# Designing a nanobody against an HxlR family regulator

The target is an HxlR family transcriptional regulator from Negativicutes.

Target sequence: MYAFNSKQYECPFDCFIDILKGKWRTTILLLLAQKPQRFAQLQRQIGGISAKVLSENLQVLEANTILHREVYPTVPPTVEYSLTEKGTVLIHIMNDINEWSHTYLINE

Starting nanobody, numbered sequentially along the chain: QVQLVESGGGLVQAGGSLRLSCAASGFSVSNEDMYWYRQAPGKEREWVAAILLDEGRKEYADSVKGRFTISRDNAKNTVYLQMNSLKPEDTAVYYCYVELDDDYWGQGTQVTVSA

Predicted structure:
């Protein structure tokens, strides 16, 4: 048994699934893989997401240190979300899964 | 088409108040970070206030903090700048700004504060 986020898991892979099973979480990560972005930029690119739902998903990803929210001391101050090193490694894994899914699930 | 139209400027004595309006079209102010800038004669345009979607944050330049308040009215698709305790150094053309896929500015509204 493996402990993560106050839960017990048979397999570490199930922790990964629990983090990414939100409807919008993979989309958020793929957008942030392109560049750091502001909340308004993310909401605009994710059609149909409410501000509340976007905020909730960002909080989960931040709490698990997959992304980072930073207030930059620019003029005006800028608040941006970006991938952590952990999030960057996760994106590489997600890209491989995406390729596998395209080959073996979509194209079949 | 994206358009920003400022209004509410005018002449006011020091210590007075004004409320500027920025009426937006072509997008919803409820979905964007919105900004006020100003430009005094012979000076570069400077940031004044911002209202951000992220946690509803309101940010102000140090020179106006405590005197100016930014807000928005989503039903009217309008952003406001309430300016209290005005000083002669607040004299400038005030501009509304939004960054979408491009930078969009209003035409500006003149604020003149007499001693």
């Amino acid at each position: 048994m493996y402990a993560f986020n106050s839960k017990q898991y048979e397999c570490p892979f199930d922790c990964f699934i629990d983090i990414l099973k939100g409807k919008w979480r993979t989309t958020i990560l793929l957008l942030l893989a392109q560049k750091p972005q502001r909340f308004a930029q993310l909401q605009r690119q994710i059609g149909g997401i409410s501000a509340k739902v976007l905020s909730e998903n960002l909080q989960v990803l931040e709490a698990n240190t997959i992304l980072h929210r930073e207030v930059y001391p620019t003029v005006p101050p800028t608040v941006e979300y970006s991938l952590t090193e952990k999030g960057t490694v996760l994106i590489h894994i997600m890209n491989d899964i995406n390729e596998w899914s395209h080959t073996y699930l979509i194209n079949e | 088409q994206v358009q920003l139209v400022e209004s509410g400027g005018g002449l006011v004595q020091a210590g007075g108040s004004l409320r500027l309006s920025c009426a937006a079209s072509g997008f919803s102010v409820s979905n964007e970070d919105m900004y006020w800038y100003r430009q005094a004669p012979g000076k570069e345009r400077e940031w004044v206030a911002a209202i951000l979607l992220d946690e509803g944050r309101k940010e102000y330049a140090d020179s106006v903090k405590g005197r100016f308040t930014i807000s928005r009215d989503n039903a009217k698709n309008t952003v406001y700048l309430q300016m209290n305790s005005l000083k002669p150094e607040d004299t400038a053309v005030y501009y509304c700004y939004v960054e979408l896929d491009d930078d969009y500015w209003g035409q500006g509204t003149q604020v003149t504060v007499s001693a």

All structures and binding effects here come from computation rather than measurement.

## The target's arginines

The first candidate makes two CDR3 swaps, Glu99Lys and Leu100Gly. Glu99 forms a salt bridge with the target's Arg38, while Leu100 only grazes its Arg44. The pair is predicted to be severely damaging, and no reliable binding arrangement emerges. Lysine may be repelled by Arg38, or glycine may loosen the loop.

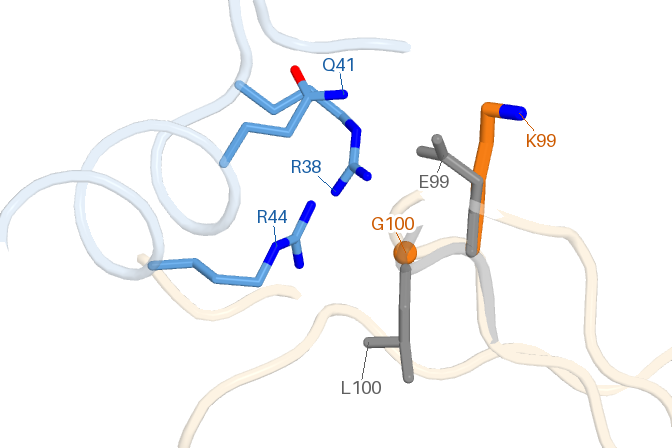
Glu99Lys and Leu100Gly laid onto the earlier pose near target Arg38, Gln41 and Arg44, with old side chains gray, new ones orange and target residues blue. Here and below, any dashes link polar atoms that lie close in one sampled model; the text goes by what most predictions agree on, which may be fewer bonds.

Arg57Met comes next, with Leu100Met. In CDR2, Arg57 sits near the target's Arg69, also positive; Leu100 brushes target Arg44. This candidate ranks higher and becomes the working design. Met57 rests against target Val79, while Met100 remains marginal. Replacing repulsion with a nonpolar contact is a plausible explanation, although neither swap is tested alone.

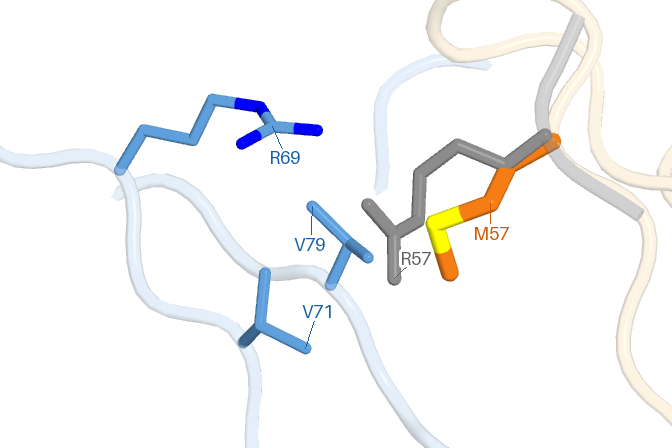
Arg57Met with target Arg69, Val71 and Val79.

## The target's Phe39, Ala40 and proline loop

Tyr35Thr and Leu53Gln alter CDR1 and CDR2, respectively. Tyr35 lies against the target's Pro76, and Leu53 covers its Phe39 and Ala40. The candidate ranks far lower, with no dependable docking. Threonine is probably too short to replace the ring, and glutamine brings a polar group to a nonpolar patch. Either could be responsible.

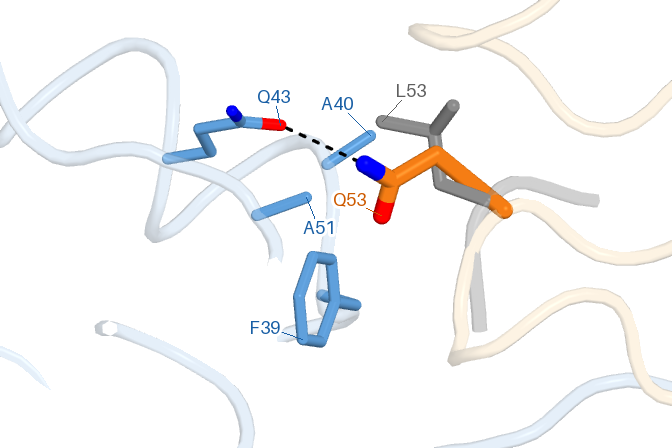
Leu53Gln with target Phe39, Ala40, Gln43 and Ala51.

The next candidate combines Glu32Gly in CDR1 with Leu52Ala in CDR2. Glu32 pairs with target Arg44, and Leu52 just reaches target Val79. These swaps are predicted to be very damaging, leaving the complex unresolved. Glycine removes a salt bridge, and alanine may withdraw support from CDR2.

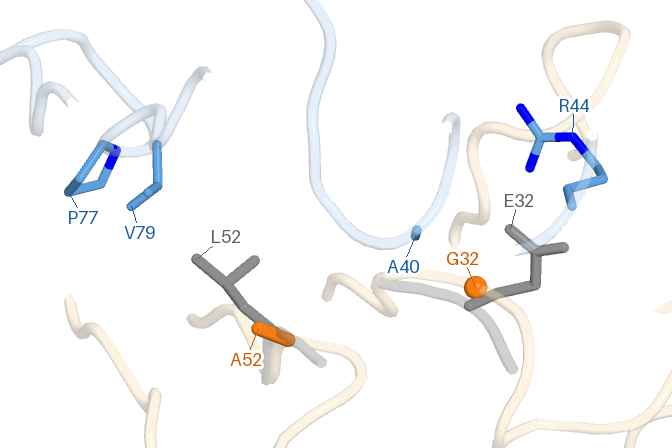
Glu32Gly and Leu52Ala on the earlier pose, with target Ala40, Arg44, Pro77 and Val79.

Tyr35Met replaces the ring against target Pro76, while Leu52Phe enlarges the side chain that skims target Val79. The result ranks much lower, and the nanobody has no settled placement. Flexible methionine may match proline less well than a flat ring does, or phenylalanine may crowd its neighbors.

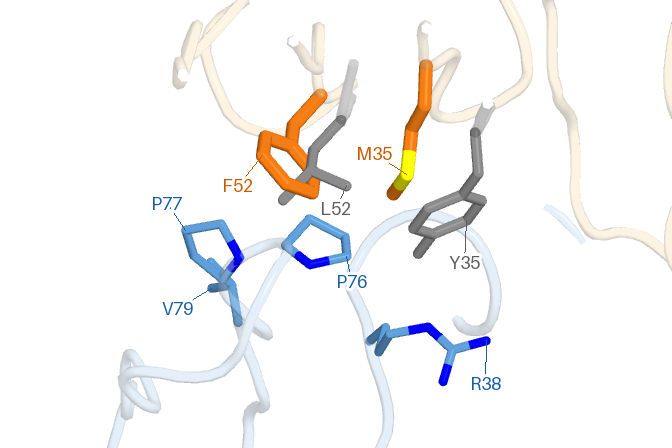
Tyr35Met and Leu52Phe with target Arg38, Pro76, Pro77 and Val79.

Glu59Trp is a single swap in CDR2, where Glu59 leans on the target's Pro77. It is predicted to be advantageous and joins the working design. Trp59 keeps the Pro77 contact and also reaches target Val71. A broad aromatic ring likely covers this nonpolar surface better than a charged carboxylate.

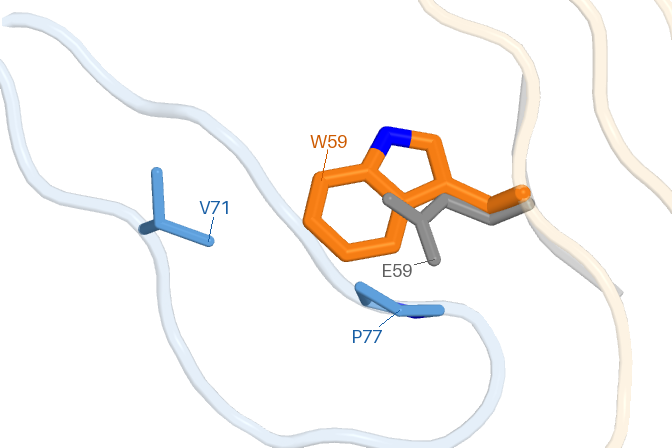
Glu59Trp with target Val71 and Pro77.

Asn31Ile and Tyr35Phe both fall in CDR1. Asn31 lightly meets target Ala40 and Gln43, and Tyr35 rests on target Pro76. This candidate ranks far lower. Ile31 now lies against Gln43 and Phe35 still meets Pro76, but a backbone hydrogen bond between the binder's Glu99 and target Arg44 disappears. These contacts hardly explain so large a drop, and neither swap can be singled out.

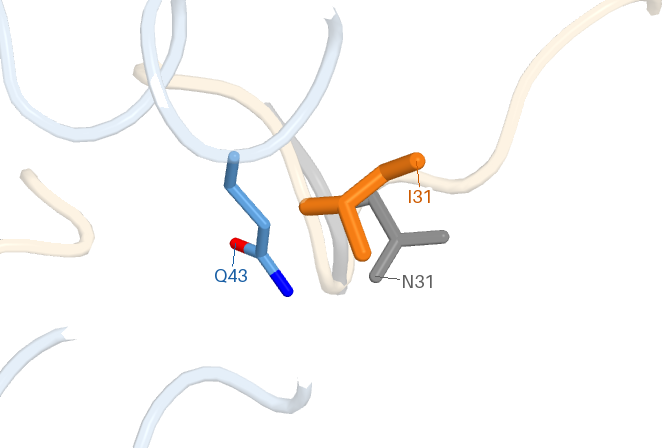
Asn31Ile with target Gln43.

## CDR2 and the surroundings of target Arg69

Glu55Lys reverses the charge of a CDR2 residue that forms a salt bridge with target Arg69. The swap is predicted to be tolerated, ranking about level, and the working design keeps Glu55. Lys55 lies along Arg69 despite their like charges. The salt bridge thus seems dispensable, or the new side-chain contact compensates for it.

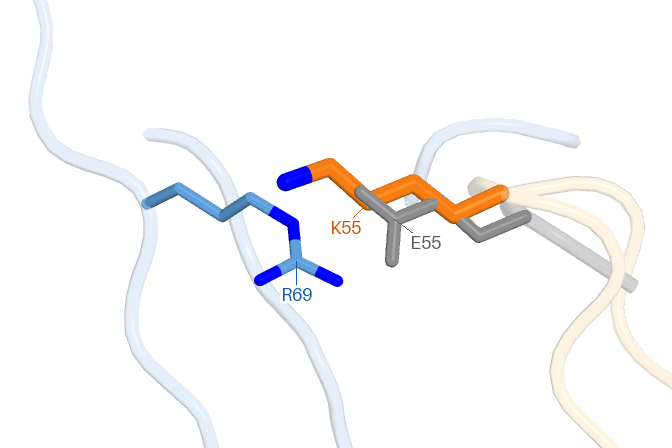
Glu55Lys with target Arg69.

Leu52Phe returns, now with Asp54Asn. Leu52 grazes target Val79. Asp54 touches the target's Phe39 and Tyr81, hydrogen-bonds to that tyrosine and forms a salt bridge with Arg69. The prediction is heavily damaging, with no trustworthy complex. Asparagine keeps aspartate's size without its charge, which suggests that the charge matters, but Phe52 could also be the cause.

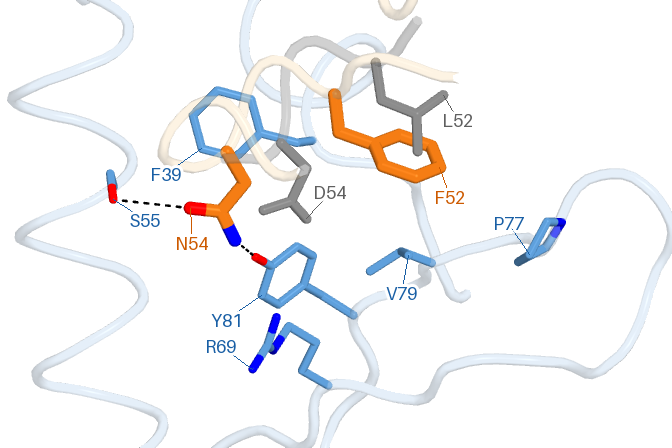
Asp54Asn and Leu52Phe with target Phe39, Ser55, Arg69, Pro77, Val79 and Tyr81.

Asp33Ile and Glu55Tyr each remove an acid: Asp33, in CDR1, pairs with target Arg38, and Glu55 with target Arg69. Together they rank much lower, and the docking becomes uncertain. Since position 55 accepts lysine, losing Asp33 is the likelier problem, though tyrosine's bulk may contribute.

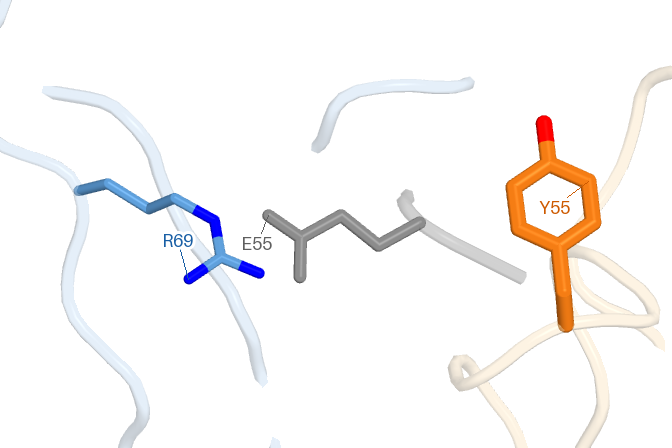
Glu55Tyr on the earlier pose, with target Arg69.

Another candidate couples Asp33Ile with Asp54Glu, changing the partner of target Arg38 and the residue that meets target Arg69, Tyr81 and Phe39. It is predicted to be strongly damaging and yields no reliable arrangement. Glutamate keeps the charge, but its extra carbon could misplace the carboxylate. Losing the salt bridge from Asp33 might equally account for the result.

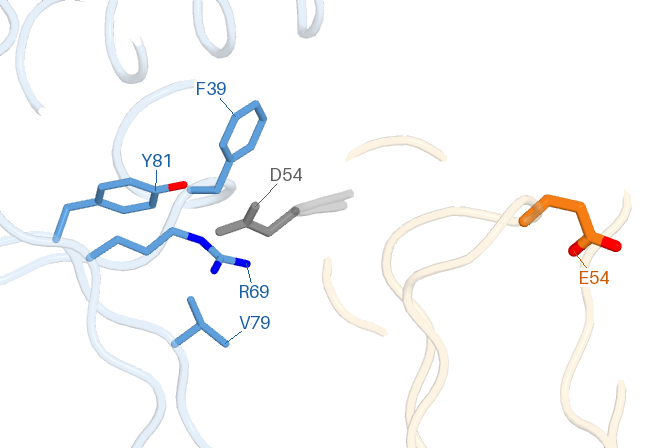
Asp54Glu on the earlier pose, with target Phe39, Arg69, Val79 and Tyr81.

Leu53Val shortens the side chain over target Phe39 and Ala40, and Glu55Lys again replaces a partner of target Arg69. The combination ranks higher, so both swaps enter the working design. Val53 retains its predecessor's contacts, and Lys55 runs alongside Arg69. Because Glu55Lys alone changes little, the gain probably comes from valine or from the pairing. A compact side chain may fit better, though the contacts do not show why.

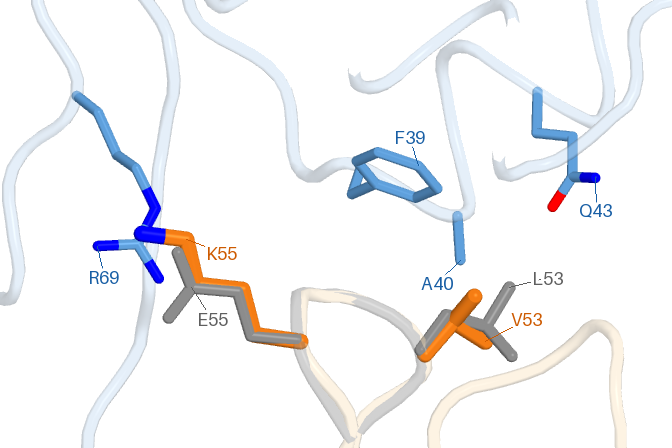
Leu53Val and Glu55Lys with target Phe39, Ala40, Gln43 and Arg69.

## The target's Arg38, Arg44 and Tyr81

Glu99Lys now appears alone, replacing the CDR3 acid that pairs with target Arg38. The swap is predicted to be damaging. Lys99 has a backbone hydrogen bond to Arg38, but the salt bridge is gone. Unlike position 55, this site appears to depend on its negative charge.

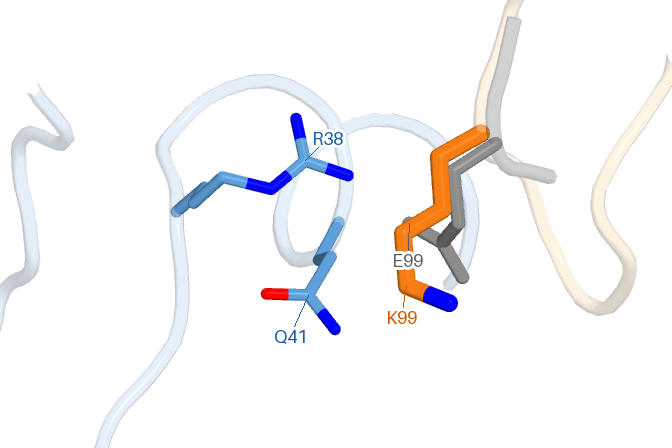
Glu99Lys with target Arg38 and Gln41.

Asp54Tyr puts a ring in place of the aspartate that engages target Arg69, Tyr81 and Phe39. It ranks far lower, and no credible complex forms in the model. Tyrosine cannot make the salt bridge and is probably too large. This swap alone is enough to disrupt the modelled interface.

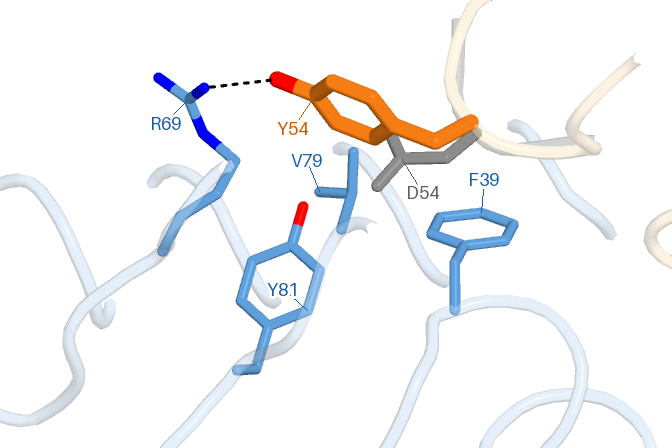
Asp54Tyr with target Phe39, Arg69, Val79 and Tyr81.

Tyr35Ser and Met100Ala shrink the residue resting on target Pro76 and the one brushing target Arg44. The candidate ranks lower. Ser35 has no lasting contact with the target, while Ala100 makes a backbone hydrogen bond to Arg44. Uncovering Pro76 is a likely cost, although the two effects are not separated.

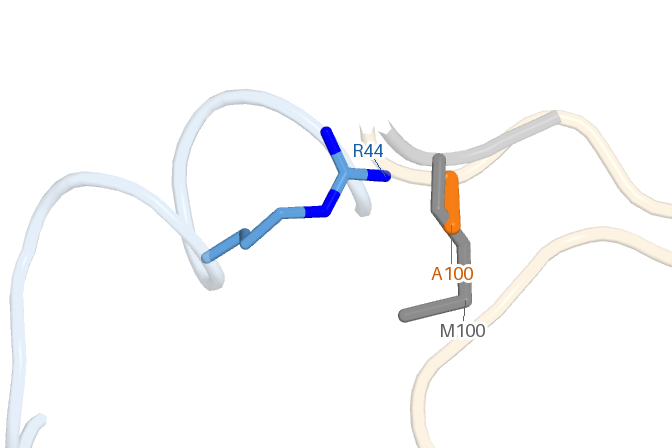
Met100Ala with target Arg44.

Asp54Tyr is then paired with Met100Leu. Asp54 bonds to target Arg69 and Tyr81 beside Phe39, and Met100 skims target Arg44. The pair is predicted to be severely damaging, with the nanobody's placement again uncertain. Tyr54 does this by itself, and restoring the original leucine does not rescue it.

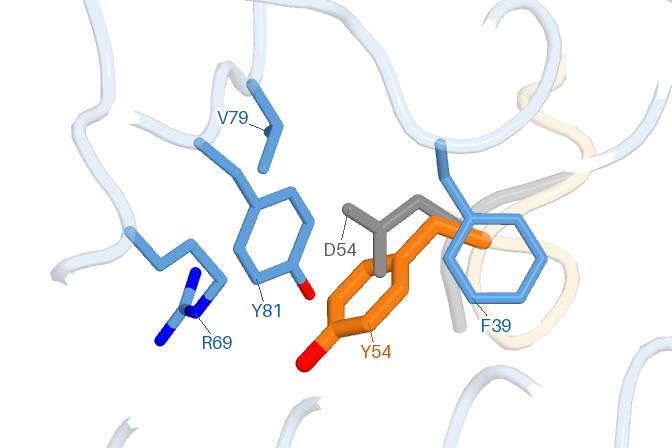
Asp54Tyr with the target's Phe39, Arg69, Val79 and Tyr81.

## The whole interface

The best design carries Leu53Val, Glu55Lys, Arg57Met, Glu59Trp and Leu100Met. It ranks far higher than the start, and its interface is predicted with confidence.

Final sequence: QVQLVESGGGLVQAGGSLRLSCAASGFSVSNEDMYWYRQAPGKEREWVAAILVDKGMKWYADSVKGRFTISRDNAKNTVYLQMNSLKPEDTAVYYCYVEMDDDYWGQGTQVTVSA

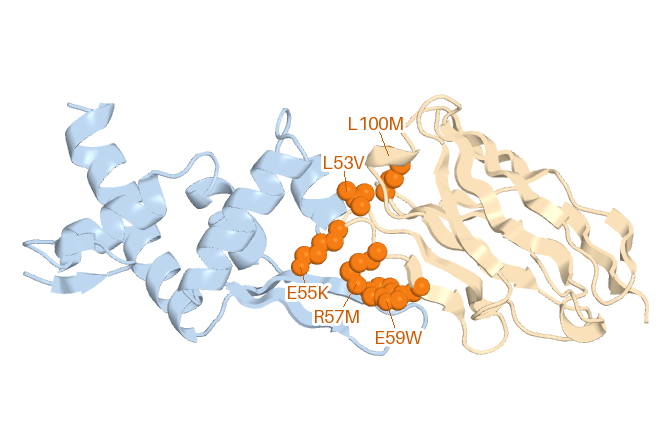
The final complex, with the target pale blue, the binder pale orange and the changed side chains as orange spheres.

The predictions favor acids facing the target's arginines: binder Glu32 for Arg44, Asp33 and Glu99 for Arg38, and Asp54 for Arg69 and Tyr81. Single swaps support this at positions 54 and 99, whereas the evidence for 32 and 33 comes from pairs. Position 55 accepts either glutamate or lysine, so not every modelled salt bridge is needed.

They also favor nonpolar cover elsewhere. Binder Val53 suits target Phe39 and Ala40, Met57 meets Val79, and the large ring of Trp59 spans Val71, Pro77, Thr78 and Val79. On the target's loop, binder Tyr35 rests on Pro76, and framework Trp47, which is never varied, covers Val75, Pro76 and Pro77.

The clearest things to avoid are a bulky, uncharged replacement for binder Asp54 and a positive charge at position 99. Binder Tyr35 and Leu52 are also best retained, since every candidate altering either ranks lower, though always with a second swap present.